A tyrosine on one helix of the target, a helix-turn-helix DNA binding protein, lay in the middle of the site covered by the starting nanobody. Around it were arginines, glutamates and a short loop containing a glycine and a cysteine. All structures and binding outcomes here were predicted computationally, not measured.

Target sequence: MKLESAATLRAIMEQRKMSMSRLGRYAGCSKSFISALCVGRKTTCTPQLAERIAEALEVPLSLLFVPHESAVSGRNTQKVGAA

Starting nanobody: QVQLVETGGGLVQPGGSLRLSCTASGFTSSIAYMRWVRQAPGKGLEWLSGILISEGFITYADSVKGRFTISRDNAKNTLYLQMNSLQPDDTAVYFCAAAVAYYDSSGNSRISPDYWGQGTQVTVSS

A model of the two together, with the target as the first chain:
Amino acid sequence: MKLESAATLRAIMEQRKMSMSRLGRYAGCSKSFISALCVGRKTTCTPQLAERIAEALEVPLSLLFVPHESAVSGRNTQKVGAA
Amino acid sequence: QVQLVETGGGLVQPGGSLRLSCTASGFTSSIAYMRWVRQAPGKGLEWLSGILISEGFITYADSVKGRFTISRDNAKNTLYLQMNSLQPDDTAVYFCAAAVAYYDSSGNSRISPDYWGQGTQVTVSS
Repeated sequence: MKLESAATLRAIMEQRKMSMSRLGRYAGCSKSFISALCVGRKTTCTPQLAERIAEALEVPLSLLFVPHESAVSGRNTQKVGAA
Repeated sequence: QVQLVETGGGLVQPGGSLRLSCTASGFTSSIAYMRWVRQAPGKGLEWLSGILISEGFITYADSVKGRFTISRDNAKNTLYLQMNSLQPDDTAVYFCAAAVAYYDSSGNSRISPDYWGQGTQVTVSS
């Protein structure tokens, strides 16, 4: 997943009064990684991390992230525990 | 052994309510984060709600805001999902998931991969 806009991420965090520390704890990454996204030093992350970031901020994933070279062959059922 | 057990599912009529429970046991580390996720027939997983335990910070998906309420009983290590105004589109298997906190060798706080329950069926039908 690729972050579309560091400015949008920062704006939503400010609106939600979300600290980098809390977001890192919720998403399961370091505060330093969140800071890197916020200032544009990092622009990509794992799909799971992107999902947790969007969950923490209560926004649609597509508001913050786009698929990075995502395959159209899909992964719409990544959590199916059929086994 | 680590275990999450969901209960409280069942059949309800449209407009009805259910309260789901998820009881965690066997965890040796403090649970940092819990969430509810559902899977409707033939569809992928849909995240519904989560809670960051240390701060009591709660999140909801737009699809369930105002109808579903997450809560937790720390003494019983139990997570609840109160579901009101249920509609046929809410028919799904509902899963509880949890992740534990730990510190890596550099002192950074991290969250484990999710542990998952078996799920409980909720069916909303006339």

Residues were numbered sequentially along each chain, without an antibody numbering scheme. The central tyrosine was target Y26, surrounded by binder Y33 from CDR1, L52, F57 and T59 from CDR2, and I111 from CDR3. Both chains happened to have a glutamate at position 55. Each mutant was made from the best design so far, called the template, and compared with it.

The first mutant carried E55D in CDR2, where the binder's glutamate lay against target R22 and formed salt bridges with R22 and R25. The calculation had no real preference between the two, and the template stayed. Aspartate kept the salt bridges but lost the packing, while binder S54 gained a hydrogen bond to target R25. The shorter acid apparently still brought its charge close enough to the arginines.

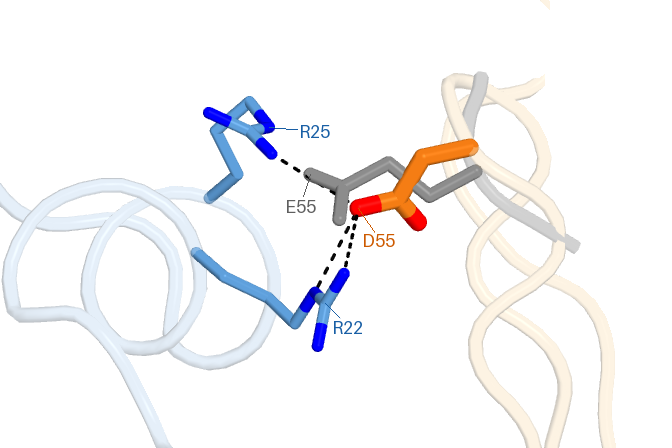
Binder E55D beside target R22 and R25, with the old side chain in gray, the new one in orange and target residues in blue. Dashes in these pictures mark polar contacts in a single prediction; only those that persist from model to model count as bonds in the text.

Y33R, E55Q and F57E were made together. Binder Y33 had rested on target Y26 and hydrogen-bonded to target E55, binder E55 had paired with target R22 and R25, and binder F57 had covered target M18, R22, Y26 and A56. The combination was predicted to weaken binding and was dropped. It could not be placed reliably on the target, so its contacts were unknown. Replacing the rings around target Y26 with charges may have been costly, but neutralizing the acid could also have contributed.

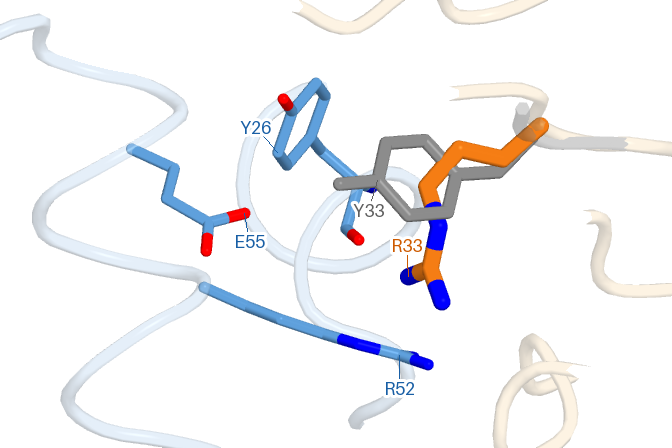
Binder Y33R near target Y26, R52 and E55, with the mutant laid onto the template's pose.

Another mutant combined F57R in CDR2 with I111M and S112G in CDR3. Binder F57 had occupied the patch around target M18 and Y26, I111 had leaned on target Y26 and G28, and S112 had only grazed target R52. These swaps were expected to hurt and were not kept. Again the calculation settled on no dependable arrangement. An arginine next to target R22 might have been repelled, and glycine might have loosened CDR3, but the effects could not be separated.

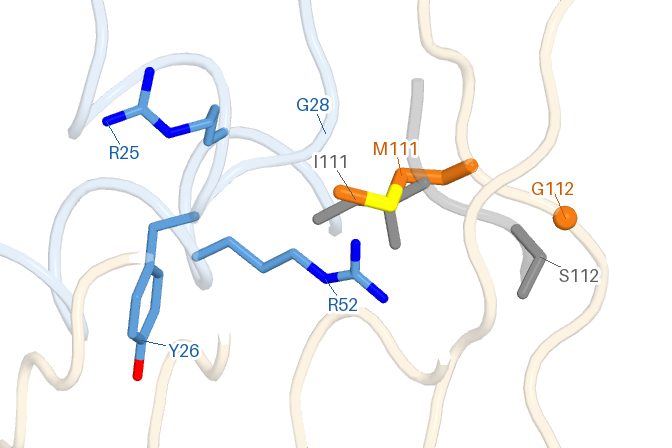
Binder I111M and S112G, overlaid on the template's pose, with target R25, Y26, G28 and R52.

F57L changed only the binder ring that lay across target M18, R22, Y26 and A56. It was disfavored by the calculation, and phenylalanine stayed. No trustworthy model of the new contacts emerged. Since leucine is also hydrophobic, the result suggested that this patch called for more than a greasy side chain, perhaps the reach and flat face of a ring.

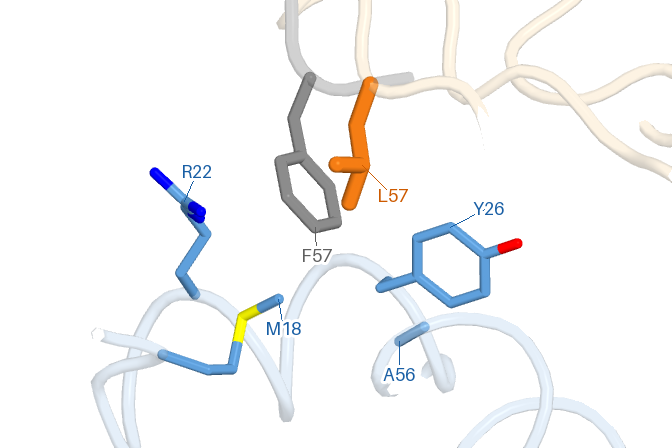
Binder F57L among target M18, R22, Y26 and A56.

In CDR3, D114Y replaced an aspartate that formed a salt bridge with target R52. The swap was predicted to strengthen binding, and this mutant became the template. The tyrosine both lay against R52 and hydrogen-bonded to it. Elsewhere, binder Y33 gained a hydrogen bond to target Y26, while packing was lost between binder T59 and target E55 and between binder W116 and target K79. Tyrosine can offer arginine a broad surface and a polar partner without the cost of stripping water from a carboxylate, which may have outweighed the lost charge pair.

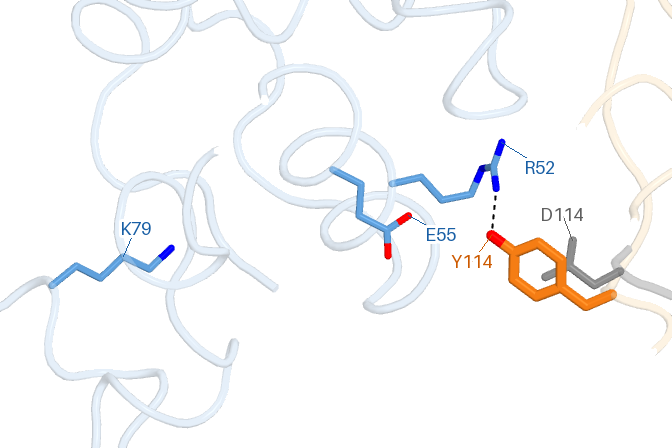
Binder D114Y with target R52, E55 and K79.

I111L moved a methyl branch in the CDR3 residue that now sat against target G28 and R52. It was expected to hurt badly, and isoleucine was retained. The mutant had no reliable bound position, so contacts could not explain why so modest a change mattered so much in this template.

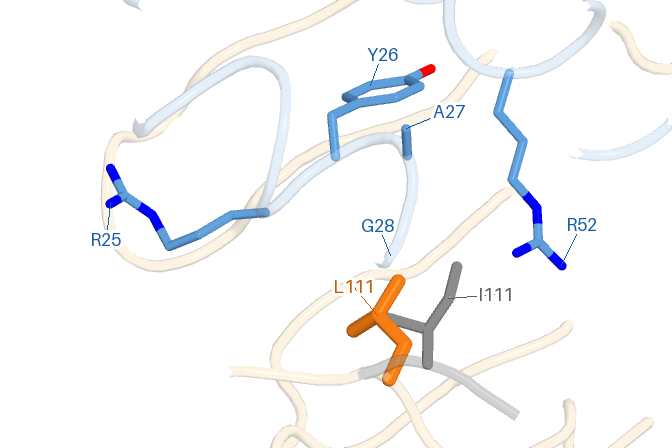
Binder I111L beside target R25, Y26, A27, G28 and R52.

Next door, R110Y replaced a CDR3 arginine that only skimmed target G28, C29 and S30. Predicted binding was essentially unchanged, and the swap was not carried forward. The tyrosine settled against target C29, but this contact at the rim of the site seemed to add little.

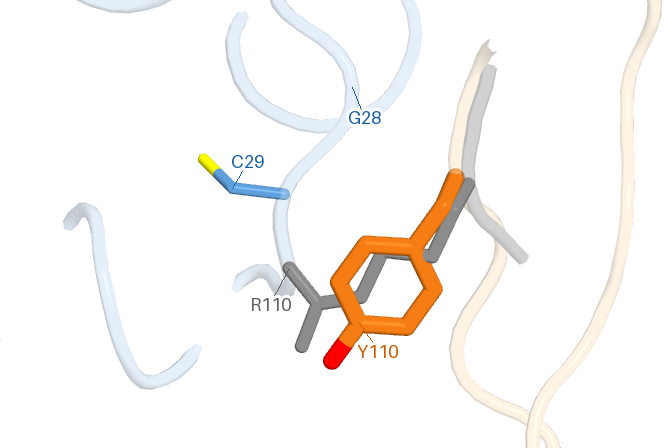
Binder R110Y near target G28 and C29, with the template laid onto the mutant's pose.

S109Y put a tyrosine one position earlier in CDR3, where serine had scarcely reached target C29. The calculation favored it, and it joined Y114 in the template. The ring lay along target R25, G28 and C29, and the residue hydrogen-bonded to the backbone of R25. Glycine leaves the neighboring main chain exposed, so the likely gain came from covering a surface that serine was too small to use.

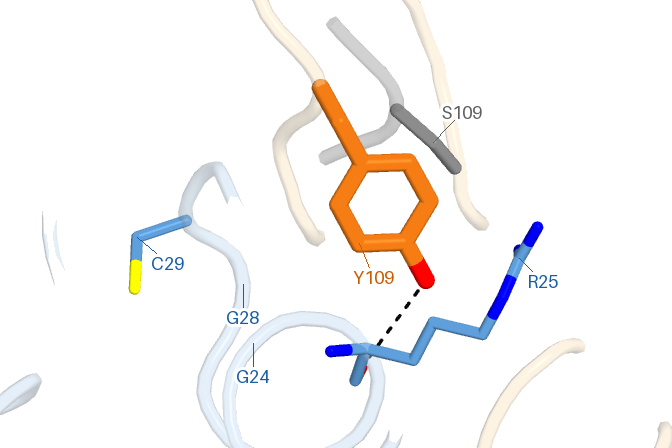
Binder S109Y with target G24, R25, G28 and C29, the earlier binder being laid onto the new pose.

L52Q introduced an amide in CDR2, where leucine rested on target R25 and Y26. Binding was predicted to weaken, so leucine stayed. Glutamine touched the same residues. Binder E55 stopped packing against target R22, while binder T59 picked up target E55 and binder I111 picked up target R52. A polar group was probably a poorer match for the target's tyrosine ring and the hydrocarbon stem of its arginine, even with contact preserved.

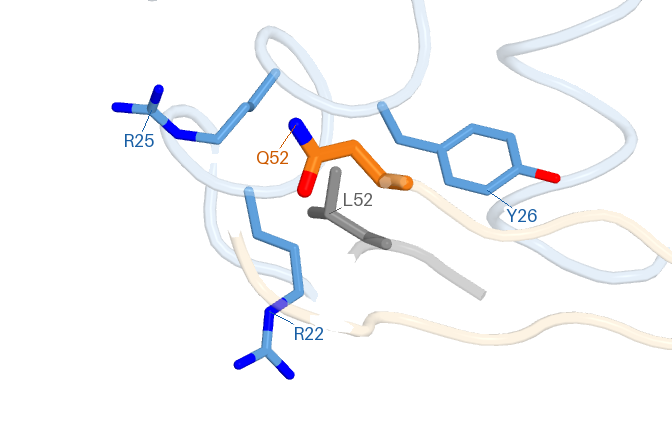
Binder L52Q against target R22, R25 and Y26.

R110Y was tried again, now beside Y109, in a template where the binder's arginine made only glancing contact with target G28. It was expected neither to help nor to hurt and was left out. The tyrosine was just as marginal at G28, although binder I111 gained contact with target R52. Position 110 appeared to contribute little with either side chain.

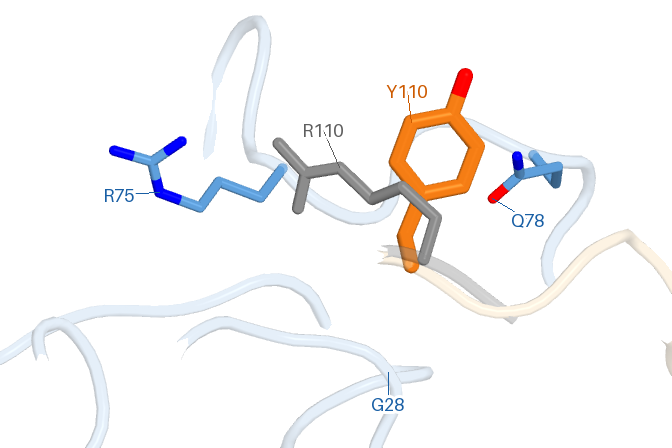
Binder R110Y with target G28, R75 and Q78.

Y114H exchanged the CDR3 tyrosine that hydrogen-bonded to target R52 for a smaller ring. The calculation disfavored this mutant, and Y114 remained. Histidine hardly met R52 and the hydrogen bond disappeared, though binder I111 gained packing against that arginine. Aromatic character alone seemed insufficient, and the reach of the tyrosine hydroxyl probably mattered.

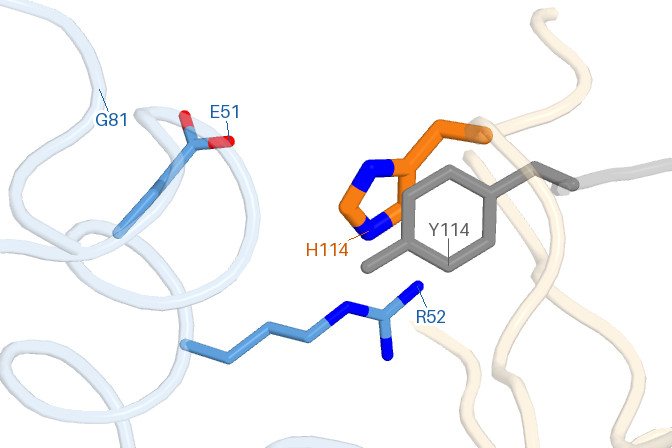
Binder Y114H near target E51, R52 and G81.

Y33W, L52I and T59H together altered the binder's CDR1 and CDR2 contacts around target Y26. Y33 had hydrogen-bonded to target Y26 and E55 and pressed against Y26 and R52. L52 had covered target R25 and Y26, and T59 had hydrogen-bonded to target Y26 while touching Y26, A56 and E58. The set was predicted to weaken binding greatly and was discarded. No credible complex was obtained. Larger rings and a shifted branch may have crowded the target tyrosine, but no single swap could be blamed.

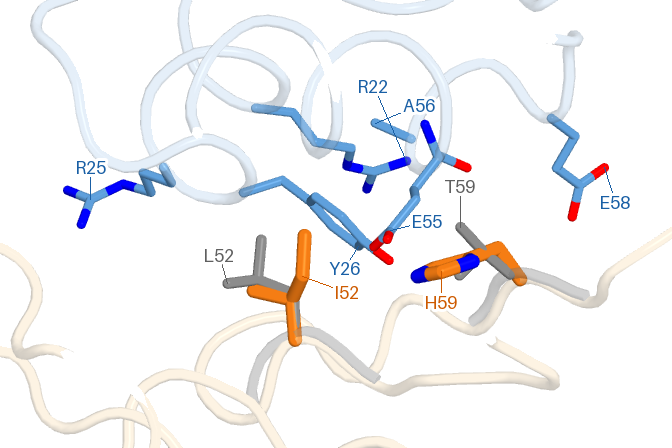
Binder T59H and L52I, laid onto the template's pose, with target R22, R25, Y26, E55, A56 and E58.

T59I removed the CDR2 hydroxyl from a residue that hydrogen-bonded to target Y26 and nestled among Y26, A56 and E58. It was strongly disfavored by the calculation, and threonine was kept. Isoleucine still touched target A56 and E58 but lost Y26. The backbone hydrogen bond between binder Y60 and target E58 also went, while binder W47 gained a hydrogen bond to target E55. The likely explanation was that threonine supplied a partner for the target tyrosine while being small enough to let the adjacent backbone approach.

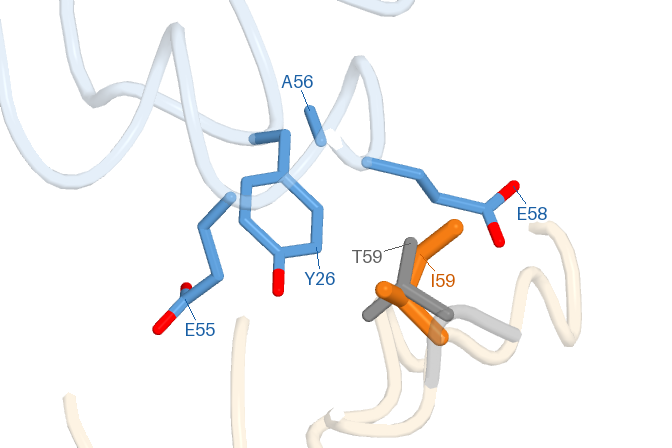
Binder T59I among target Y26, E55, A56 and E58.

Binder E55D was revisited in the template carrying Y109 and Y114, where the glutamate lay against target R22 and formed a salt bridge with it. This time the swap was expected to help, and it entered the template. Aspartate kept the salt bridge without the packing, and binder F57 gained contact with target A56. The shorter acid may have let CDR2 seat better in this background, although the contacts did not clearly explain the difference from its earlier neutral result.

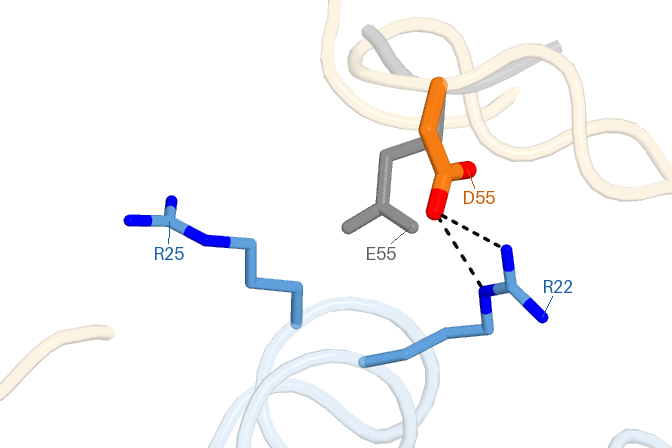
Binder E55D facing target R22 and R25.

L52G removed the CDR2 side chain that lay over target R25 and Y26. A large weakening of binding was predicted, and the template was unchanged. Glycine made only faint contact with Y26, while binder T59 gained packing against target E55. Taken with the glutamine result, this pointed to a need for nonpolar bulk at position 52, though extra backbone flexibility may also have counted.

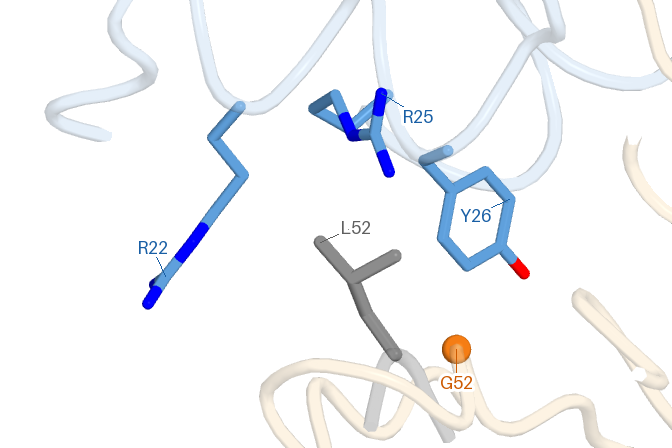
Binder L52G beside target R22, R25 and Y26.

I58T in CDR2 was combined with I111L and S112T in CDR3. Binder I58 had just brushed target E58, I111 had sat against target G28 and R52, and S112 had been at the fringe of target R52. The calculation favored the combination, and it became the template. T58 still only brushed target E58, L111 kept target G28 but not R52, and T112 had no consistent target contact. These contacts did not account for the gain. I111L alone had been strongly disfavored in an earlier template, so the threonines or the swaps adopted since may have changed how leucine fitted, but none could be credited individually.

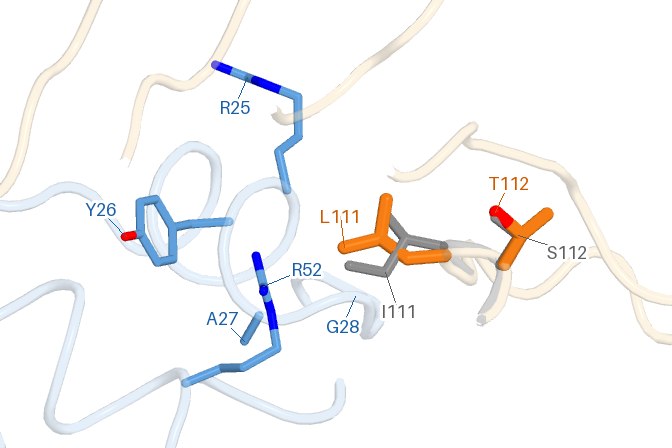
Binder I111L and S112T with target R25, Y26, A27, G28 and R52.

That mutant was the best of the ranked series. It carried E55D, I58T, S109Y, I111L, S112T and D114Y, its interface was modelled with confidence, and it was predicted to bind far better than the starting nanobody.

Final sequence: QVQLVETGGGLVQPGGSLRLSCTASGFTSSIAYMRWVRQAPGKGLEWLSGILISDGFTTYADSVKGRFTISRDNAKNTLYLQMNSLQPDDTAVYFCAAAVAYYDSSGNYRLTPYYWGQGTQVTVSS

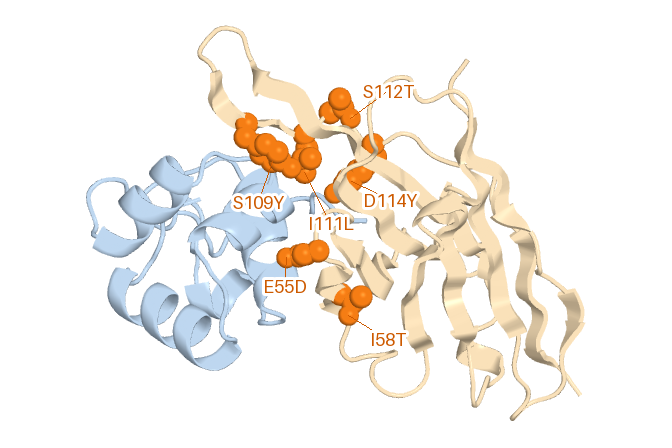
The whole final complex, with the target in pale blue, the binder in pale orange and the side chains that differ from the start as orange spheres.

The predictions favored a binder that enclosed target Y26 with an aromatic ring at 57, a nonpolar side chain such as leucine at 52, and a small hydroxyl-bearing threonine at 59. Binder Y33 completed that enclosure, though it was never changed alone. Around this core, they favored an acid at binder 55 facing target R22 and R25, with aspartate preferred in the later template. They also favored tyrosine at binder 109, covering the target surface from G24 to C29, and at binder 114, reaching target R52. In the final model, binder R35 and W47 held target E55, and binder Y60 and K65 held target E58, but those positions were not varied.

The calculations disfavored making binder 52 polar or tiny, removing the ring at 57, replacing the threonine at 59 with a larger hydrophobic residue, and shortening the tyrosine at 114 to histidine. They were indifferent between arginine and tyrosine at 110. Leucine at 111 was favored only in the company of other swaps, so even a conservative change there had to be judged in the design that would carry it.